Side-chain substitutions in an antibody Fv directed at a Rho termination factor N-terminal domain-containing protein

The surface covered by the antibody comprised helical segments and adjoining loops of a Rho termination factor N-terminal domain-containing protein from an unclassified Cellulosilyticum. Lysines lay on one side of this patch and acidic residues on the other, with an exposed phenylalanine among the loop residues. All structures and changes in binding described here were predicted by computation, and none was measured.

Target sequence: MIIKALAKISIRQNGEIVTYVNGQEFEVSEEDAKRLIVLKVAENLDEANHNGQDNNNGYQDGDGYLSVKELEKMKKQDLVDYANTIGLELDFATKQPDLVHAITDYIEELNDDQL

Starting Fv: VH: DVQLQESGPSLVKPSQTLSLTCSVTGDSVSERDWSWIRKFPGNRLEYMGFVDDQGQAYYNPSLKSRISITRDTSKNQYYLDLNSVTTEDTATYYCANDYSEYWGQGTLVTVSA VL: DIVLTQSPATLSVTPGNSVSLSCRASQSIRSYLHWYQQKSHESPRLLIKYATTLASGIPSRFSGSGSGTDFTLSINSVETEDFGMYFCQQSRSTSYTFGGGTKLEIK

This is the structural model for those sequences.
């Protein structure tokens, strides 16, 4: 299934981490596509064409990842799933606010590594 | 605004089960993590555990064999059960939300013969 | 368990002066450190979350700093309503723990 990234996504494919940026179209399994669309970090390609050419439809905030504000609205399953999309494994035994903090902490590490 | 209120007995005999209720208004019990915290005489605080947005509970390992935290989403309440209490469980018990920004007033529970 | 050691146990201050309260962790808790105030016969009140972030409605004279194992709560120009107990709490481990507290009292 081909989908369009609405945010920066890092997913594990065939043992390797592959990164997609906002606006990039890419192919994944139908299962992964559904998950990424539910997380609102990607959209169905048909939906993108139907809704016009909005270059900034994503949850992008400065660095291409979800913002603290967006993460704070998410439930634990969605936070764990989003973390997996950027290469972070989280534990459900953790309170929701601590999961949000772990994700933002990790994003800061990723941004530092990009320099 | 979110409000939390503890209710339950103020006196419990050793070896019995301590059961407390937290009533929540201004937010839904199904949407957040909800915690139990206690304060012993001498100002020592202990985090007891929480129940998450899916109803799964997580406990302080020191209490794991004795503690149960449950919820009833239709009543917008969550509960503490602490089994086999001793006089060392005498404390003020608080319910609190996920960041502990909102706390109940606290309820003093005395364990005494 | 991660042990949090607060010092001093009691701190006497004249209103208008500034103070710093210490919390030290037995192992790194990164930034997973929170500060609470509790006045007599009241419930705890969150002051600082994640070492440095001021909680909603808390006056700007409160600030937090530190990471890893060494953390500080600072109160600039202490006011009379600031006297009471101060606790740190960590959420790095799922076995969350509190410090023993610092009593801030009028000199």
């Amino acid at each position: 299934m081909i989908i369009k990234a609405l945010a920066k996504i890092s997913i594990r494919q065939n043992g390797e981490i592959v990164t997609y940026v906002n606006g990039q179209e890419f192919e994944v399994s139908e299962e992964d596509a559904k998950r990424l669309i539910v997380l609102k970090v990607a959209e169905n390609l048909d939906e993108a064409n139907h809704n016009g050419q909005d270059n900034n439809n994503g949850y992008q905030d400065g660095d291409g990842y979800l913002s603290v504000k967006e993460l704070e609205k998410m439930k634990k399953q969605d936070l764990v799933d989003y973390a997996n999309t950027i290469g972070l494994e989280l534990d459900f035994a953790t309170k929701q606010p601590d999961l949000v903090h772990a994700i933002t902490d990790y994003i800061e590490e990723l941004n530092d590594d990009q320099l | 605004d979110v409000q939390l209120q503890e209710s339950g007995p103020s006196l419990v005999k050793p070896s019995q089960t301590l059961s407390l209720t937290c009533s929540v208004t201004g937010d839904s019990v199904s949407e957040r993590d909800w915690s139990w915290i206690r304060k012993f005489p001498g100002n020592r605080l202990e985090y007891m555990g929480f129940v998450d947005d899916q109803g799964q509970a997580y406990y302080n390992p020191s209490l794991k064999s004795r503690i149960s935290i449950t919820r009833d989403t239709s009543k917008n309440q969550y509960y503490l059960d602490l089994n086999s209490v001793t006089t060392e469980d005498t404390a003020t018990y608080y319910c609190a939300n996920d960041y502990s920004e909102y706390w109940g007033q606290g309820t003093l529970v005395t364990v005494s013969a | 368990d991660i042990v949090l050691t607060q010092s001093p146990a009691t701190l006497s201050v004249t209103p208008g002066n500034s103070v710093s309260l210490s919390c030290r962790a037995s192992q790194s808790i990164r930034s997973y450190l929170h500060w609470y105030q509790q006045k007599s016969h009241e419930s705890p009140r969150l002051l600082i979350k994640y070492a440095t972030t001021l909680a909603s409605g808390i006056p700007s004279r409160f600030s937090g700093s530190g990471s890893g194992t060494d953390f500080t709560l600072s109160i600039n120009s202490v006011e009379t309503e600031d006297f009471g107990m101060y606790f740190c709490q960590q959420s790095r481990s799922t076995s969350y723990t509190f410090g023993g507290g610092t009593k801030l009292e009028i000199k």

Residues are numbered sequentially along each chain, without an antibody numbering scheme. Antibody residues carry the prefix HC or LC, for heavy or light chain, and unprefixed residues belong to the target. Each mutant was made from, and compared with, the best design so far, termed the reference.

In the starting model, HC E31 and HC D52 formed salt bridges with K75 and K76, while HC Y58 lay against F92 and A93. HC D33, HC F50 and LC Y96 surrounded K95. The light chain followed the helix bearing P97, D98 and H101, and LC R30 reached D105 and E109.

The model predicted that HC D52Q with LC R30K/Y96H would weaken the interface. The mutant could not be placed reliably on the target, so its contacts were unknown. Glutamine removed the charge that had paired with K76, lysine shortened the side chain bridging D105 and E109, and histidine replaced a tyrosine hydrogen-bonded to the K95 backbone. Any of these could have contributed.

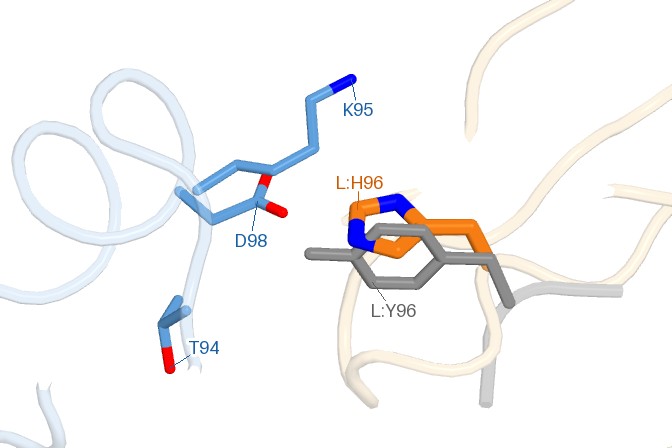
LC Y96H overlaid on the earlier pose near target T94, K95 and D98, with the old side chain in gray, the new in orange and target residues in blue. These views use one predicted model apiece and draw its polar contacts as dashes; the discussion ignores those that don't recur across predictions.

Assessed in silico, HC R32Y/F50L with LC S31A appeared to be a large step down. Again no dependable pose emerged. HC R32 had made no stable contact, but HC F50 had rested against K95 and LC S31 had hydrogen-bonded to H101. Leucine lacks a flat ring to lay along a lysine, and alanine lacks a hydroxyl, so two interactions may have suffered together.

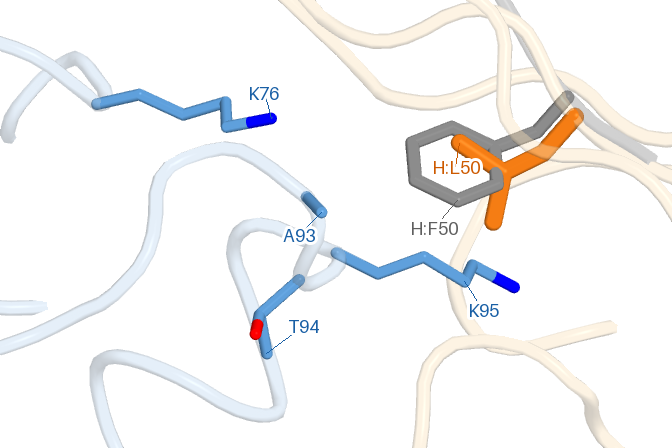
HC F50L overlaid on the earlier pose beside target K76, A93, T94 and K95.

The mutant LC R30N/S31V/Y96L was classed as lowering predicted affinity. The short, neutral asparagine lost the salt bridges to D105 and E109, valine only grazed H101, and leucine stayed against K95 without bonding to its backbone. HC D33 gained a salt bridge to K95, but HC D98 lost its backbone hydrogen bond to that residue and its contact with P97. The net loss of polar interactions was a plausible cause, and the starting design remained the reference.

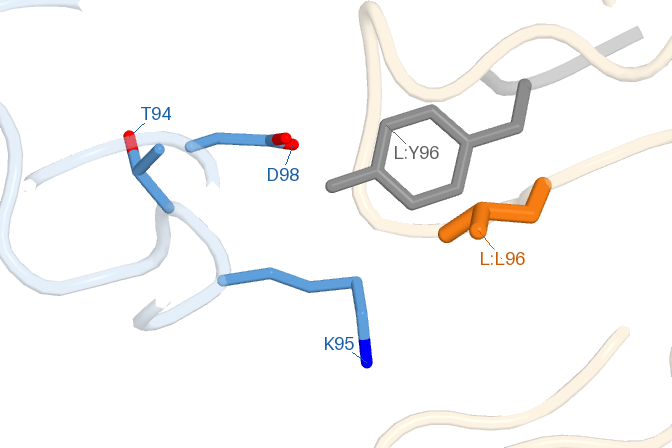
LC Y96L shown with target T94, K95 and D98.

According to the model, HC Q54R strengthened the interface. The glutamine in CDR-H2 had only brushed Q77 and F92, whereas arginine packed against F92. Its length and flat guanidinium group suit an exposed aromatic ring, which probably explained the gain. As the sole change, it could be credited directly, and this mutant became the reference.

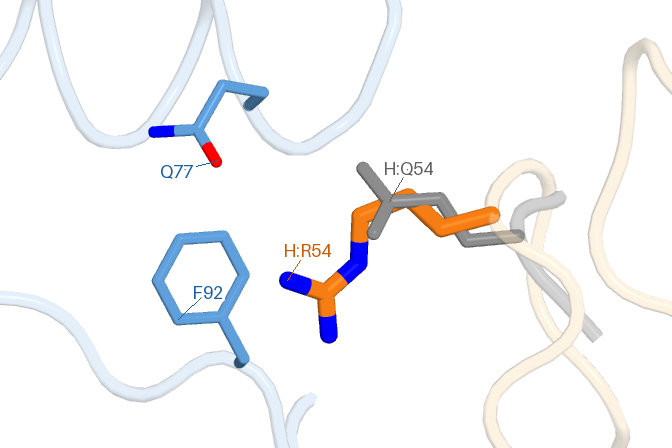
HC Q54R shown with target Q77 and F92.

In silico, HC F50D with LC Y50D looked markedly worse. HC D50 formed a salt bridge with K95, but the antibody shifted on the target, and K95 lost its contact with HC D33 and the hydrogen bonds it had in the reference to HC S35 and HC Y47. LC Y50 had hydrogen-bonded to the P97 backbone and to D98 while lying against H101. The aspartate did none of this and sat near the like-charged E72. New bonds from HC R32 to the E72 and K73 backbone evidently did not compensate.

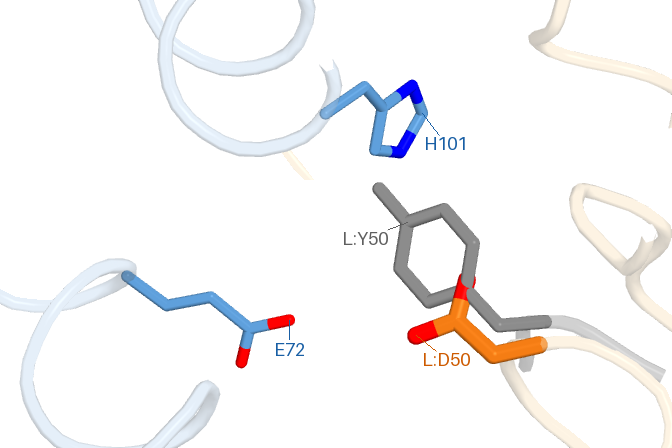
LC Y50D near target E72 and H101, with the old binder overlaid on the new pose.

HC F50L with LC S91R was rated as sharply reducing predicted affinity. No reliable binding mode was obtained. The ring beside K95 was again removed, and a small serine hydrogen-bonded to D98 gave way to a much larger residue. Although arginine complements aspartate in charge, it may not have fitted the available space.

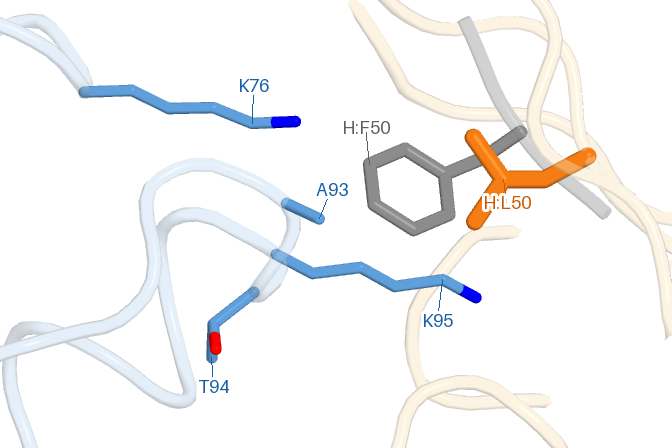
HC F50L shown with target K76, A93, T94 and K95.

The calculations indicated a weaker interface for HC D53E/Y58W. Glutamate kept the aspartate's contact with K75 and its bond to the K76 backbone, and added packing against K76. Tryptophan still covered F92 and A93 but lost the tyrosine's hydrogen bond to the F92 backbone. The bonds from HC S35 and HC Y47 to K95 also disappeared, suggesting that added bulk was a poor exchange for well-placed polar groups.

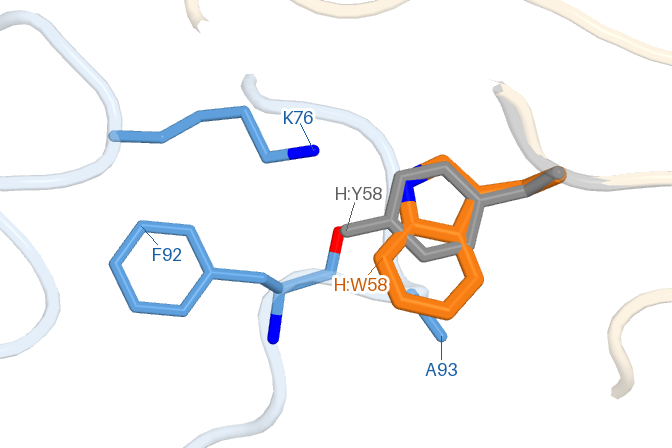
HC Y58W near target K76, F92 and A93, with the old binder overlaid on the new pose.

When modelled, HC F50W with LC Y50L emerged as a severe downgrade. The complex was too uncertain to interpret. Tryptophan retained aromatic character beside K95 but may have been too large, while leucine could not reproduce the tyrosine's hydrogen bonding at P97 and D98.

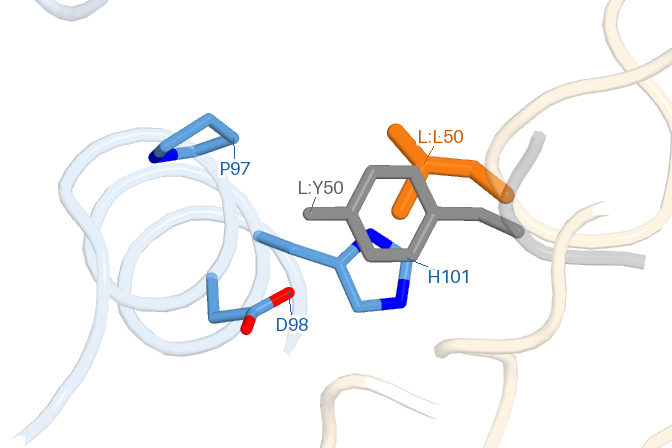
LC Y50L overlaid on the earlier pose beside target P97, D98 and H101.

HC Y58K with LC S31P was assigned a much lower predicted affinity. This mutant also lacked a credible pose. Lysine removed the ring and hydroxyl that had engaged F92 and A93, and brought positive charge toward a lysine-rich surface. Proline removed the hydroxyl directed at H101 and may have distorted CDR-L1.

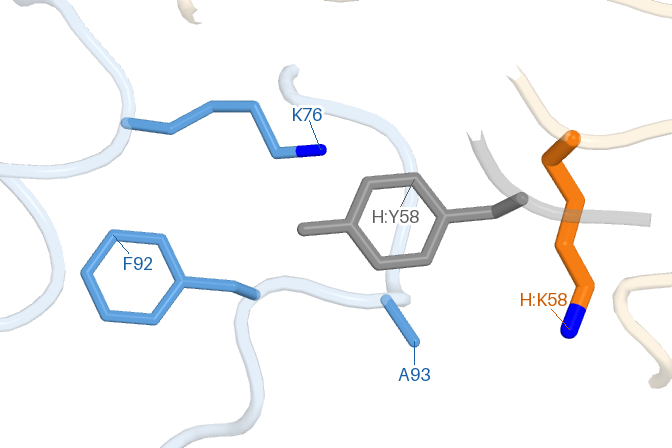
HC Y58K shown with target K76, F92 and A93.

The model reported that HC D33Q/R54N weakened the interface. Glutamine preserved the contact with K95 and the bond to the Q96 backbone, and added packing on Q96, but carried no charge to complement the nearby lysines. Asparagine made no lasting contact, and F92 lost its packing with both HC R54 and HC Y58. This agreed with the earlier indication that covering F92 was useful.

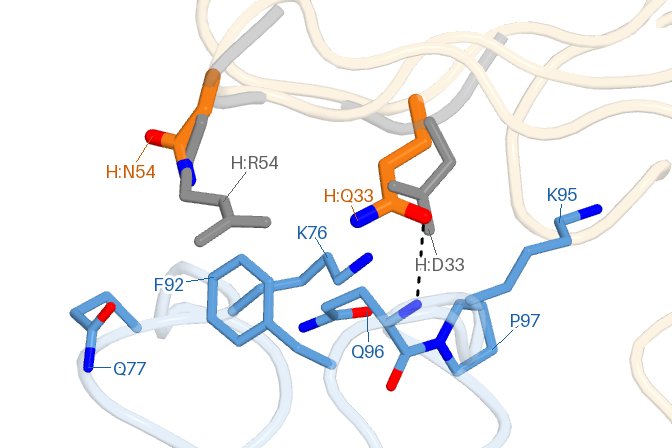
HC D33Q/R54N shown with target K76, Q77, F92, K95, Q96 and P97.

Examined computationally, LC Y32F/T94Q/Y96D appeared to be an upgrade. Phenylalanine gave up a hydrogen bond to the A102 backbone but packed against D98, H101 and A102, and glutamine made fuller contact with A93 than threonine had. Aspartate exchanged the tyrosine's packing and backbone bond at K95 for a salt bridge, which neither histidine nor leucine could have offered. LC S31 gained a bond to D105, while those from HC S35 and HC Y47 to K95 and from HC D53 to the K76 backbone were lost. The new charge pair was an attractive explanation, although it was not isolated. All three substitutions entered the reference.

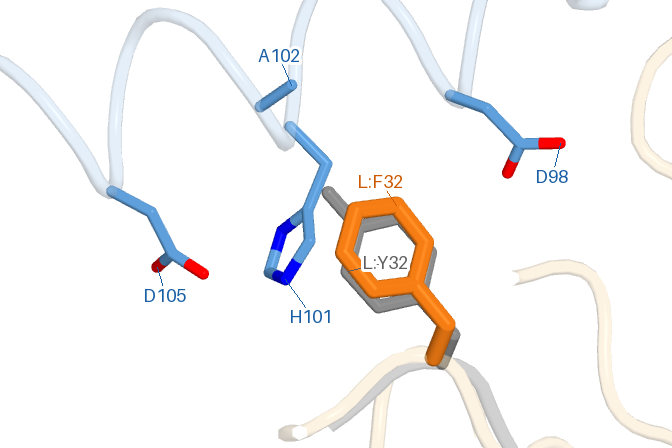
LC Y32F shown with target D98, H101, A102 and D105.

HC F50S/D52Y with LC Y50R was classed as strongly detrimental to predicted affinity. No trustworthy pose was found. The substitutions removed the ring against K95, the carboxylate paired with K76 and the tyrosine spanning P97, D98 and H101, so the loss could not be traced to one site.

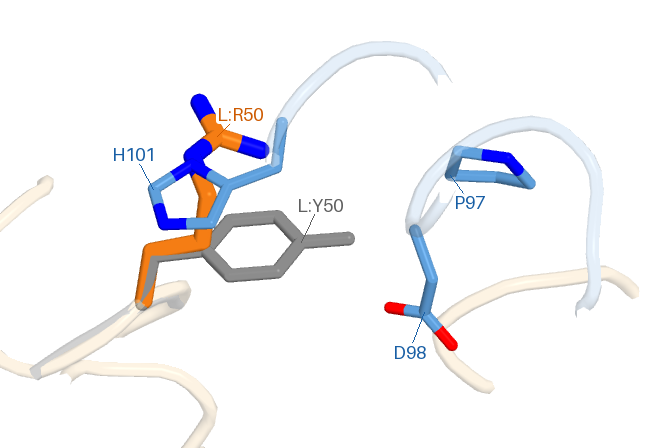
LC Y50R overlaid on the earlier pose beside target P97, D98 and H101.

The prediction for HC D33S/F50V/Y99F was a greatly weakened interface. Its contacts could not be established. Serine and valine shrank two side chains flanking K95 and probably left it poorly enclosed. Phenylalanine seemed the mildest change, since the tyrosine in CDR-H3 had only packed against P97.

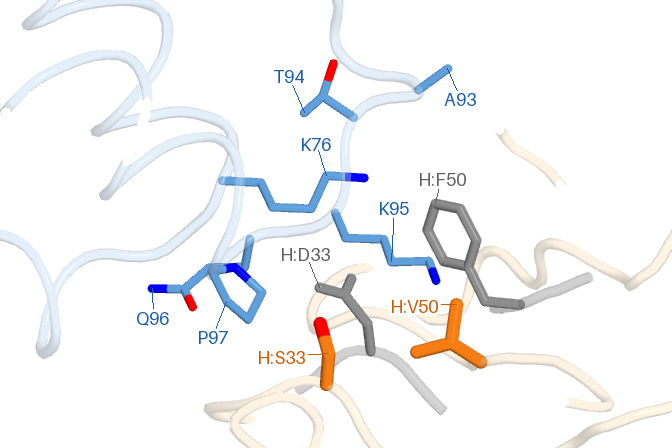
HC D33S/F50V shown with target K76, A93, T94, K95, Q96 and P97.

In silico, HC Y99K with LC S31T looked like an improvement. Lysine still packed against P97, so a ring was not required there. Threonine, which has the hydroxyl missing from alanine, valine and proline, kept the bond to H101 but not that to D105. Salt bridges formed between HC D33 and K76 and, once more, between LC R30 and D105, while HC D53 lost its packing on K75. The benefit may therefore have been indirect. Both substitutions were carried forward.

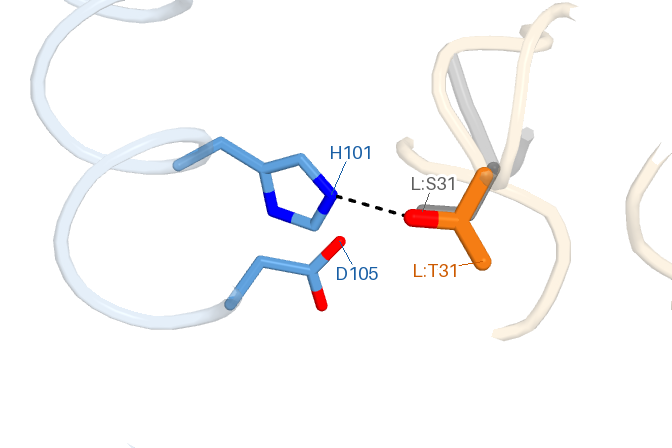
LC S31T shown with target H101 and D105.

HC S35Y/D98S was rated as lowering predicted affinity. Tyrosine packed against K95, which the serine had scarcely reached, and HC S98 kept the aspartate's contact with P97. HC D53 regained K75 and LC Q94 bonded to D91, but the salt bridge from HC D33 to K76 and the packing of HC F50 on T94 were lost. Crowding around K95 or the removal of negative charge may have been responsible.

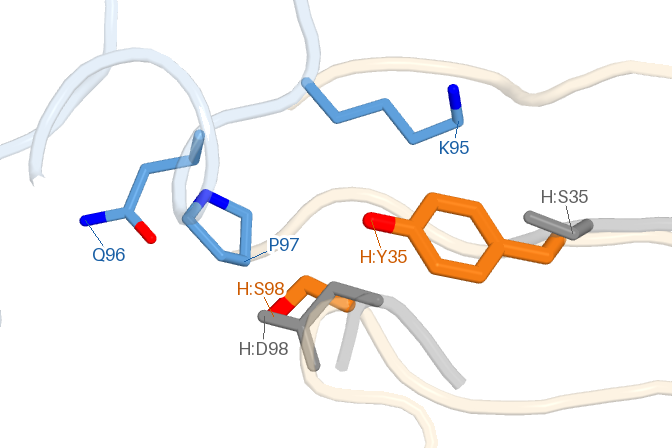
HC S35Y/D98S shown with target K95, Q96 and P97.

The model indicated that HC F50H/E101D with LC S95P strengthened the interface. Phenylalanine had packed against A93, T94 and K95, whereas histidine kept the K95 contact and hydrogen-bonded to the A93 backbone. Unlike the other replacements at this position, it offered a ring of similar size together with a polar group. The other two positions made no stable target contact before or after, though they may have affected loop shape, so histidine could not be given sole credit. This mutant became the reference.

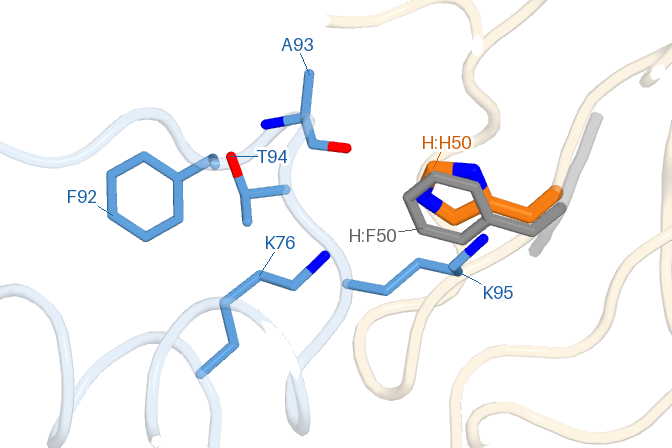
HC F50H shown with target K76, F92, A93, T94 and K95.

That design was the best overall, combining HC F50H/Q54R/Y99K/E101D with LC S31T/Y32F/T94Q/S95P/Y96D. Its interface was modelled with confidence, and it was predicted to bind far better than the starting Fv.

Final Fv: VH: DVQLQESGPSLVKPSQTLSLTCSVTGDSVSERDWSWIRKFPGNRLEYMGHVDDRGQAYYNPSLKSRISITRDTSKNQYYLDLNSVTTEDTATYYCANDKSDYWGQGTLVTVSA VL: DIVLTQSPATLSVTPGNSVSLSCRASQSIRTFLHWYQQKSHESPRLLIKYATTLASGIPSRFSGSGSGTDFTLSINSVETEDFGMYFCQQSRSQPDTFGGGTKLEIK

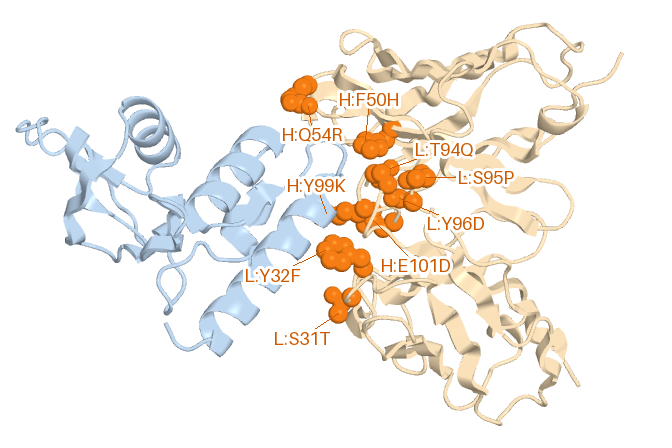
The final complex, with the target in pale blue, the antibody in pale orange and side chains differing from the start as orange spheres.

Taken together, the predictions favored carboxylates facing the target's lysines: HC E31 at K75, HC D33 and HC D52 at K76, and LC D96 at K95, with a modestly sized ring, HC H50, alongside K95. The loop bearing F92 and A93 was best covered by HC R54 and HC Y58. Along the helix, the models favored LC Y50 and LC F32 for packing, small hydroxyl residues at LC positions 91 and 31 for D98 and H101, and LC R30 for D105 and E109. The changes to avoid were aliphatic, very small, acidic or oversized residues at HC position 50, added bulk at HC position 35 or LC position 91, replacement of LC Y50 or HC Y58, and loss of the charged or hydroxyl partners above. Apart from HC Q54R, these preferences were inferred from combined substitutions and retained contacts, and were correspondingly less certain.